# Substitutions in an antibody Fv against a PilZ domain-containing protein

The target was a PilZ domain-containing protein from Hoeflea.

Target sequence: MDANCPVVLEIYFSDKAQYISVIGRLINISIGGCLITSEYLPWRNVDPDRVDEIVFSRFESICRIYLPWSNLHRISTIRRVGVFTTAVEFDQQLDEKRVETIAAMEKEGARTFKPRNPWKYNKILPRP

Starting Fv, numbered sequentially along each chain: VH: EVQLVESGGGLVKPGGSLRLSCAASGFTVSKSYMHWVRQAPGKGLEWVSSIPGGGGSTYYADSVKGRFTISRDNSGNSLFLQMNSLRVEDTAVYYCARIPGPSFFSFDDPNYMNWGQGTLVTVSS VL: QSVLTQTPSASGTPGQRVTISCSGSRSNIEGLRIYWFQQFPGAAPQLLIYRNSRRSSGVPARFSGSKSDTSASLAISGLRSEDEAHYYCAASLNGLSSFVFGGGTKVTVL

The predicted pose of the binder on its target:
């Protein structure tokens, strides 16, 4: 199900008891998970030779999804990462009506959501 | 038919060194999460160290940090643990363990974990 | 981080239900993934439960895992003599890159 609304991704580093919050956009959503795009992922500037290292370090790690417009929070599991993308599996499924509501968010509202200060929503942590 | 075979255990004096090996077959070490886990005689499991696939990160328990070094040889498909400045409390059976790495859209990872038979390290005067 | 604490022993007769607990000593475990391992004497451990409640392949349905804010549980229903073993909880840290184990629980079948 295609989507195009703002999302906050909170990536937790349990070995340091710290997290980082990242602003992005939903690309798609289902009852089981979603795909997110963001310019602010912590690994966005990683050397191309080290991309696989990031993939392995994030696989199965815990994160949280926050959809401000829907007031939805979901503890989730990272399944895939790219330089600008993160695919997550929700620990608890959504109901289909909630997914339809989120996917139906107007394109214009989603397009105009730009953080005034990206550092307010992004906390960059030392790599593990 | 995944197999992990540890070797290199033995008797060593306090302050000495040992190098453990884990020969792997049936999977690619560089595409897996490789772990060392130890168990002192009559005691519980203790995670020691890991090297995930994909490159240079290594992880250590605080009890071994600075003394132990995990490494892998991708061409030989093997995992190693260099143990320096050994102490009596390092006496344990050391297991090599593997968790499959991310693969093409597998949603049931990581429902497997493979273990070797263990190799005994005894640190005693 | 937190140390995982397990009850040291549990027992039951064949057919009974046995429950093993695992808790964090200084912090809740709500942000952690809990794993359960079975270990027979003289053998390497084997994975029973991953991601709090999902059974590893080939694990009988009489083994079940659950988790709350501060503790996790492994339940063995229909206890059998071959279930006599040590059971360890563990938490994964930073994805699958590191673990911490509980002290273990010896299950005795009477």

All structures here were computed models, and all binding outcomes were predictions drawn from them, not measurements.

## VH P110I / VL R33S

The first design replaced VH Pro110, which lay against target Glu60, and VL Arg33, which touched target Ile62, hydrogen-bonded to Thr77 and the Ser76 backbone, and formed a salt bridge with Asp91. Predicted binding was far weaker, so the starting Fv remained the parent. No reliable pose emerged. Serine was probably too short to replace arginine's contacts, though losing the proline may also have mattered.

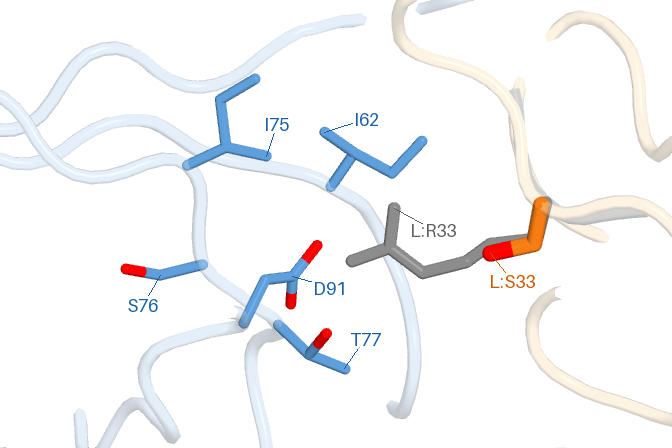
VL R33S on the parent's pose, with the old side chain gray, the new one orange, and target residues including Ile62, Thr77 and Asp91 blue. Throughout, dashed lines are the polar contacts of just the one model drawn; some don't hold up in repeat predictions, and the text doesn't count them.

## VH P110S / VL R33H

Here VH Pro110, beside target Glu60, became serine, and VL Arg33, the partner of target Asp91, became histidine. The design ranked about level with the parent and was not kept.

VL His33 retained contact with target Ile62 and Thr77 and bonded to the Glu60 backbone, giving up Ser76 and Asp91. VH Ser110 made no lasting contact, but VH Tyr112 gained packing and a hydrogen bond with target Glu60, while VH Gly54 lost its backbone bond to target Glu53. Gains and losses may have cancelled.

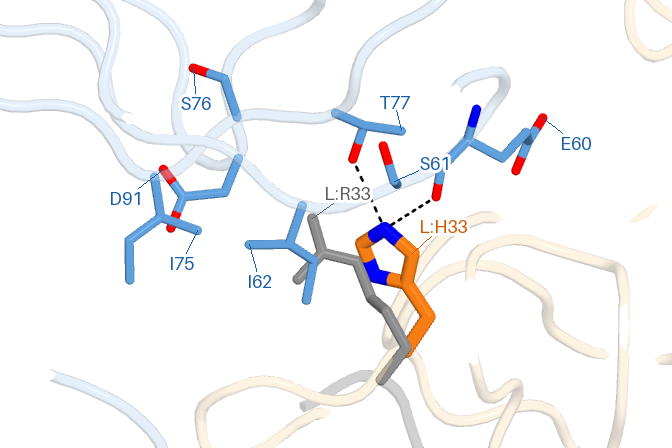
VL R33H with target Glu60, Ile62, Ser76, Thr77 and Asp91.

## VH G101D

Aspartate replaced VH Gly101, a CDR-H3 residue that grazed target Phe56 and Phe59. Computed binding went down sharply, and the Fv could not be placed with confidence. A carboxylate would likely be costly to bury beside these aromatic rings, and the loop may have needed glycine's backbone freedom.

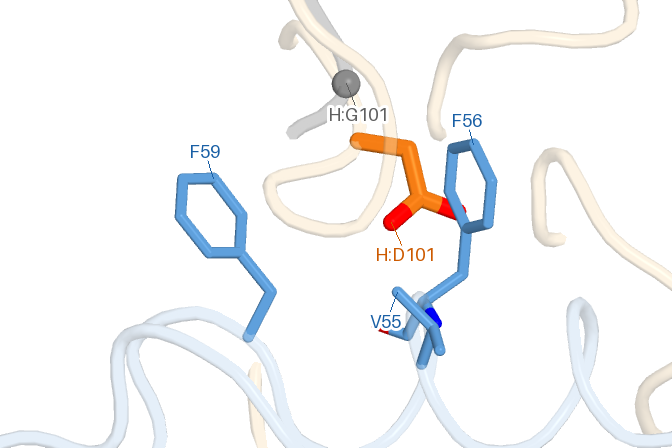
VH G101D on the parent's pose, with target Val55, Phe56 and Phe59.

## VH S106D / VL R51K

This design changed VH Ser106, which brushed target Arg79, and VL Arg51, which sat near the same arginine and formed salt bridges with target Glu60 and Glu89. By the model, it was much less likely to bind. There was no dependable complex to inspect. Lysine kept the charge but perhaps could not span two carboxylates as arginine's broad tip did; the aspartate's share was unknown.

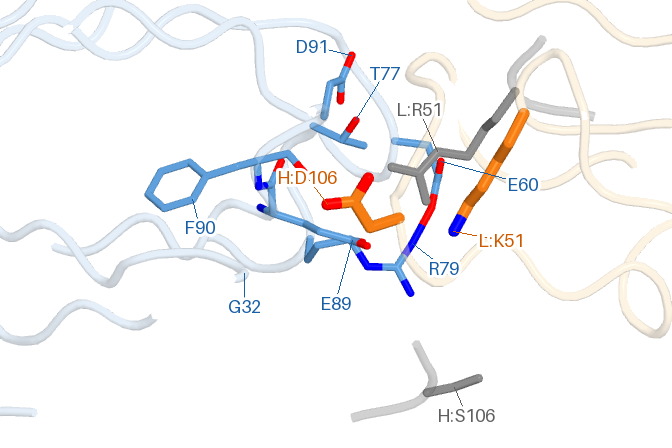
VH S106D / VL R51K on the parent's pose, with target Glu60, Arg79 and Glu89.

## VH P102F

VH Pro102, nestled against target Val55, Phe56 and Phe59, became phenylalanine. Predicted affinity was much lower, with no convincing pose. Although the patch was hydrophobic, the larger ring probably did not fit, or CDR-H3 depended on proline for its shape.

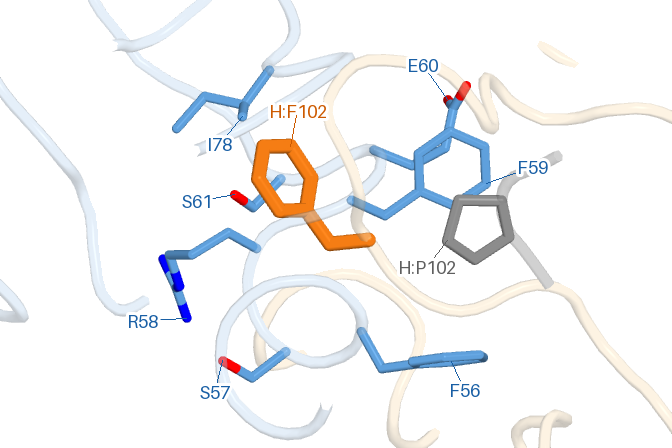
VH P102F on the parent's pose, with target Phe56, Phe59 and Glu60.

## VH S32N / VL G31L

Two marginal contacts were substituted: VH Ser32, next to target Phe56, and VL Gly31, next to target Ile62. The design ranked higher and became the parent, carrying both substitutions forward.

VL Leu31 packed against target Tyr12 and Ile62, and VH Pro110 added contact with target Phe59. VH Asn32 still only skimmed target Phe56. Leucine covering a hydrophobic surface seemed the likelier explanation, but neither substitution was tested alone.

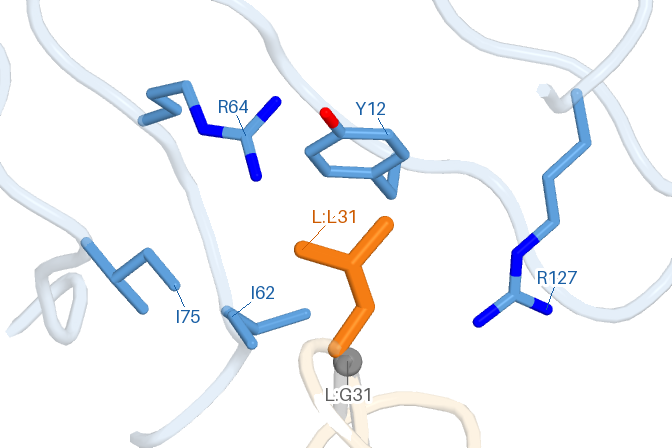
VL G31L with target Tyr12, Ile62 and Ile75.

## VH S30M / VL G95V

Methionine replaced VH Ser30, at the edge of target Phe56, and valine replaced VL Gly95, in light contact with target Phe59, Glu60 and Ser61. Computed binding fell far below the parent's, and no trustworthy pose was found. A branched residue may have distorted the CDR-L3 turn, although methionine could also have been responsible.

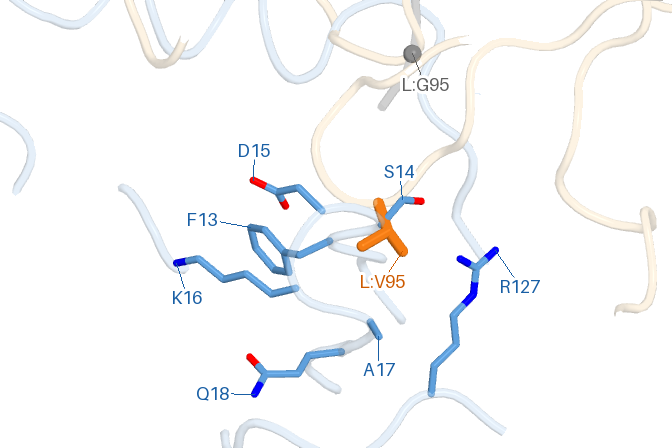
VL G95V on the parent's pose, with target Phe13, Ser14 and Asp15.

## VL R51G/N52W

VL Arg51, which bridged target Glu60 and Glu89 and rested on Thr77, became glycine. VL Asn52, which had no persistent target contact, became tryptophan. Predicted binding was much weaker, and the placement was uncertain. Losing the salt bridges was a plausible cause, possibly compounded by tryptophan's bulk.

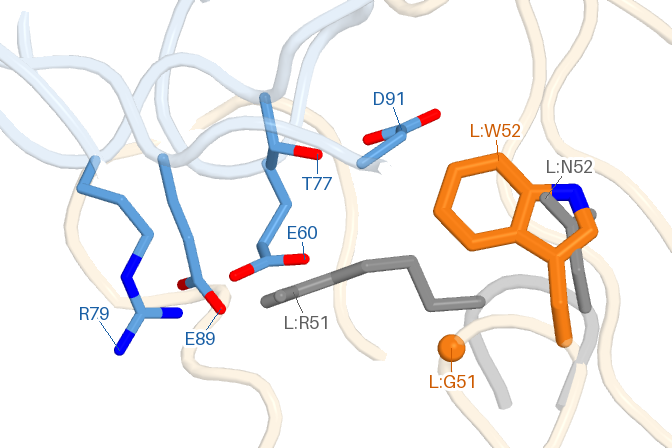
VL R51G/N52W on the parent's pose, with target Glu60, Thr77 and Glu89.

## VH P110I / VL R51G

This pairing removed VH Pro110 from target Phe59 and Glu60, and VL Arg51 from target Glu60, Thr77 and Glu89. It ranked far lower and gave no reliable complex. Both original residues met target Glu60, so the design may have undermined that part of the site. Each substitution had already appeared in a much lower-ranking pair, but neither was isolated.

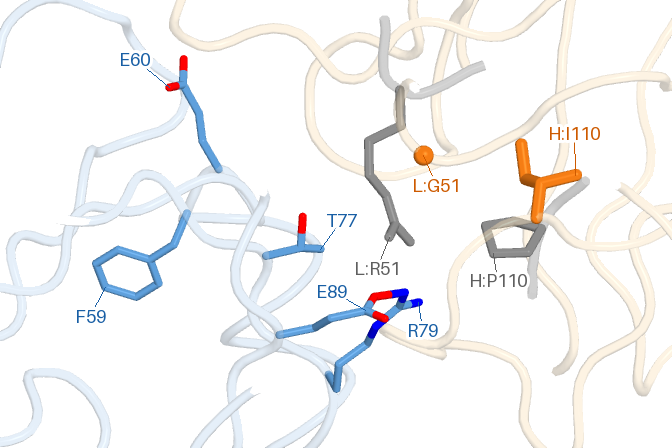
VH P110I / VL R51G with target Phe59, Glu60, Thr77 and Glu89.

## VH P52S

Serine replaced VH Pro52, which in this parent made only glancing contact with target Phe56. The model rated the design much less likely to bind and left its pose unresolved. So slight a contact did not explain the drop; proline may instead have held CDR-H2 in shape.

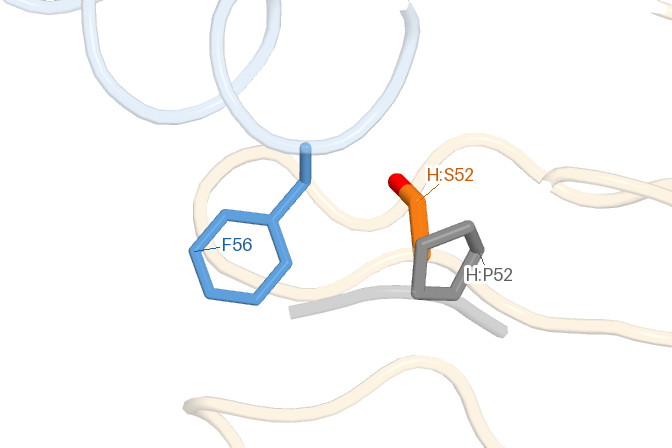
VH P52S on the parent's pose, with target Phe56.

## VH G53V

The neighboring VH Gly53, also just within reach of target Phe56, became valine. Predicted affinity was far lower, without a credible pose. The turn may have required backbone angles that valine adopts poorly, or lacked room for its side chain.

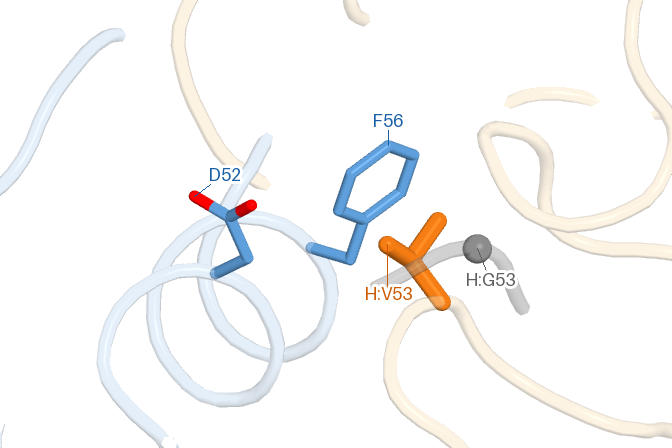
VH G53V on the parent's pose, with target Asp52 and Phe56.

## VH Y59L / VL G95N

VH Tyr59, which grazed target Ser57, became leucine, and VL Gly95, close to target Phe59, Glu60 and Ser61, became asparagine. Computed binding dropped steeply, and new contacts could not be assigned. Both a polar and a hydrophobic replacement of VL Gly95 had now accompanied large losses. That suggested a need for glycine, though each came with a second substitution.

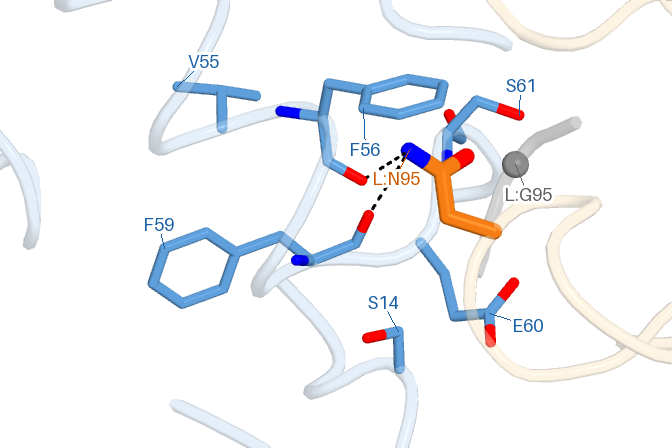
VL G95N with target Phe59, Glu60 and Ser61.

## VL L31G/S97G

Glycine replaced both VL Leu31, which lay on target Tyr12 and Ile62, and VL Ser97, which scarcely reached target Phe56. The design ranked far below the parent and had no well-defined pose. Lost leucine packing probably contributed. However, the starting Fv had formed a modeled interface with VL Gly31, so added flexibility in CDR-L3 may also have counted.

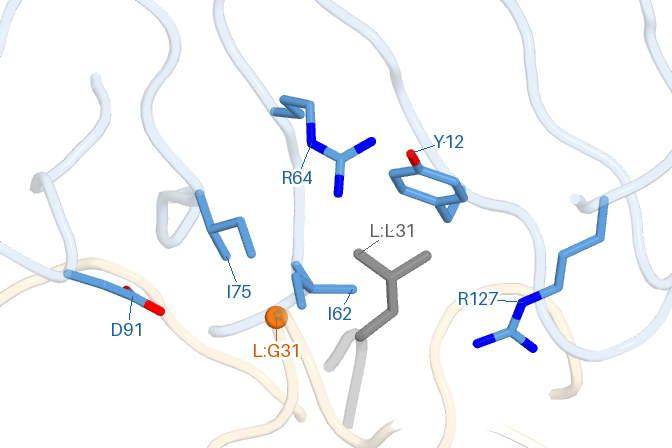
VL L31G on the parent's pose, with target Tyr12, Ile62 and Ile75.

## VL R33H

Histidine was now introduced alone in place of VL Arg33, which still engaged target Ile62, Ser76, Thr77 and Asp91. Predicted binding was stronger, and this design became the parent.

VL His33 packed against target Ile62 and Thr77 and hydrogen-bonded to Thr77 and the Glu60 backbone. Elsewhere, VH Phe107 gained contact with target Phe59, VL Leu31 with target Ile75, and VL Leu93 with target Asp15. The compact ring may have allowed a closer fit that outweighed the lost salt bridge, while offering packing that serine could not. Its earlier neutral result could have reflected either the accompanying VH P110S or the different parent.

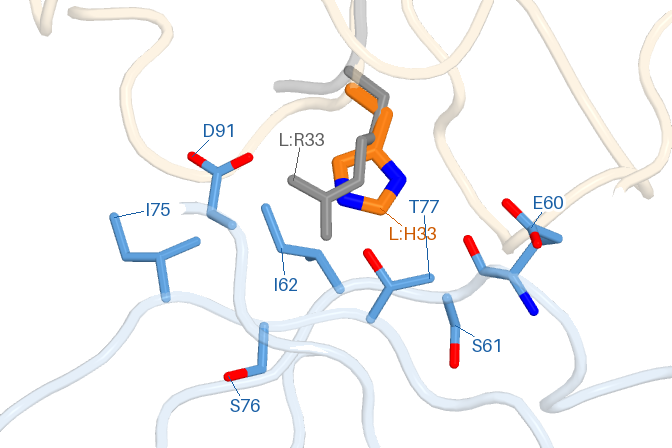
VL R33H with target Glu60, Ile62, Ile75, Thr77 and Asp91.

## VH I99V / VL S97N

VH Ile99, with no consistent target contact, became valine, and VL Ser97, at the fringe of target Phe56, became asparagine. Predicted affinity was lower, and the parent was retained. VH Val99 likewise made no stable contact, VL Asn97 only brushed target Phe56 and Ser57, and VH Phe107 lost its packing with target Phe59. Either substitution might have shifted CDR-H3 indirectly.

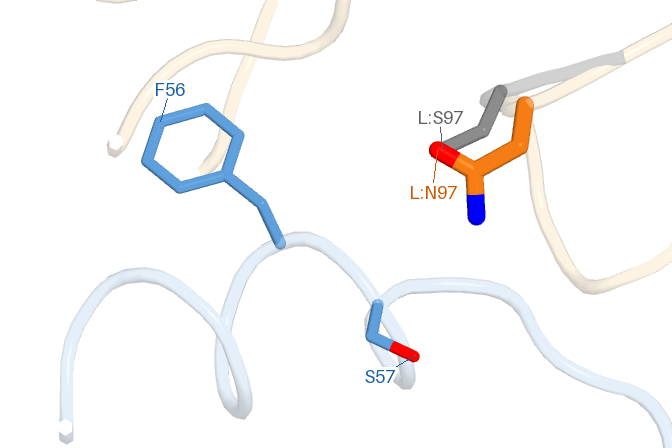
VL S97N with target Phe56 and Ser57.

## VH G54S

Serine replaced VH Gly54, which lightly touched target Asp52, Glu53 and Phe56. Computed binding went down. VH Ser54 hydrogen-bonded to target Asp52, and VH Pro52 settled against target Phe56. However, VL Glu30 lost its salt bridge with target Arg64, and VL His33 its bond to the target Glu60 backbone. The local gain may have tilted the Fv at the expense of VL.

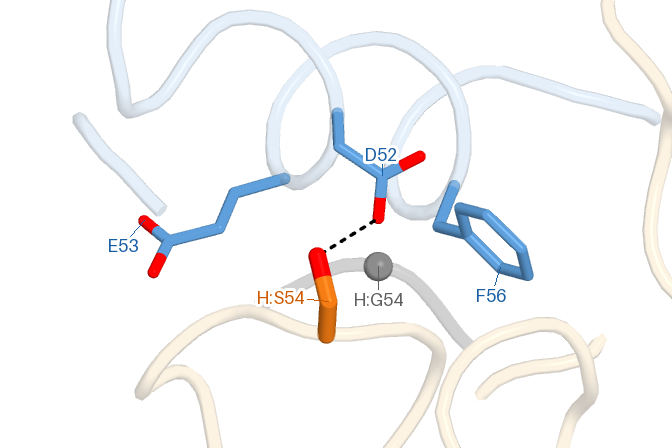
VH G54S with target Asp52, Glu53 and Phe56.

## VH S32N / VL G31L/R33H

The best design overall combined these three substitutions. It ranked far higher than the starting Fv, and its interface was predicted with confidence.

Final sequence: VH: EVQLVESGGGLVKPGGSLRLSCAASGFTVSKNYMHWVRQAPGKGLEWVSSIPGGGGSTYYADSVKGRFTISRDNSGNSLFLQMNSLRVEDTAVYYCARIPGPSFFSFDDPNYMNWGQGTLVTVSS VL: QSVLTQTPSASGTPGQRVTISCSGSRSNIELLHIYWFQQFPGAAPQLLIYRNSRRSSGVPARFSGSKSDTSASLAISGLRSEDEAHYYCAASLNGLSSFVFGGGTKVTVL

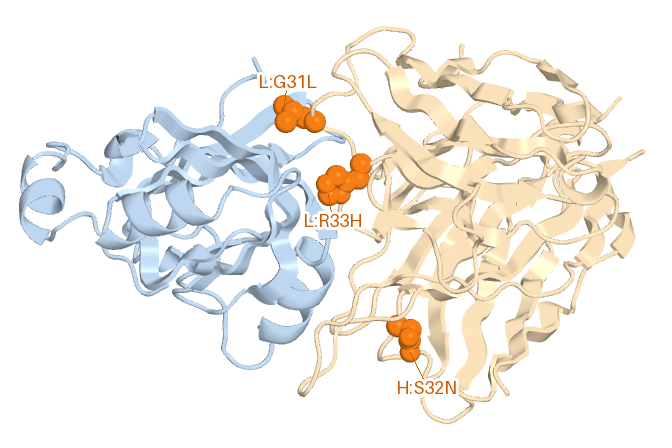
The whole final complex, with the target pale blue, the binder pale orange, and side chains that differ from the start as orange spheres.

The predictions favored a binder that covered target Phe56 and Phe59 with close-fitting rings and nonpolar side chains: VH Tyr33, Pro102, Phe107 and Pro110, together with VL Leu96. On the target surface formed by Tyr12, Ile62, Ile75 and Thr77, they favored a compact, hydrogen-bonding ring at VL His33 and probably a hydrophobic side chain at VL Leu31.

Complementary charges completed the modeled interface. VL Arg51 paired with target Glu60 and Glu89, VL Arg54 with target Glu89, VH Asp109 with target Arg79, and VL Glu30 with target Arg64.

Single substitutions argued against an acidic residue at VH Gly101, a large ring at VH Pro102, and changes to the VH Pro52, Gly53 and Gly54 turn. Paired substitutions suggested, less firmly, keeping VL Arg51, Gly95 and Ser97 and VH Pro110. Overall, the predictions favored adding packing through CDR-L1 while preserving the glycines and prolines tested in the other loops, even those that hardly reached the target.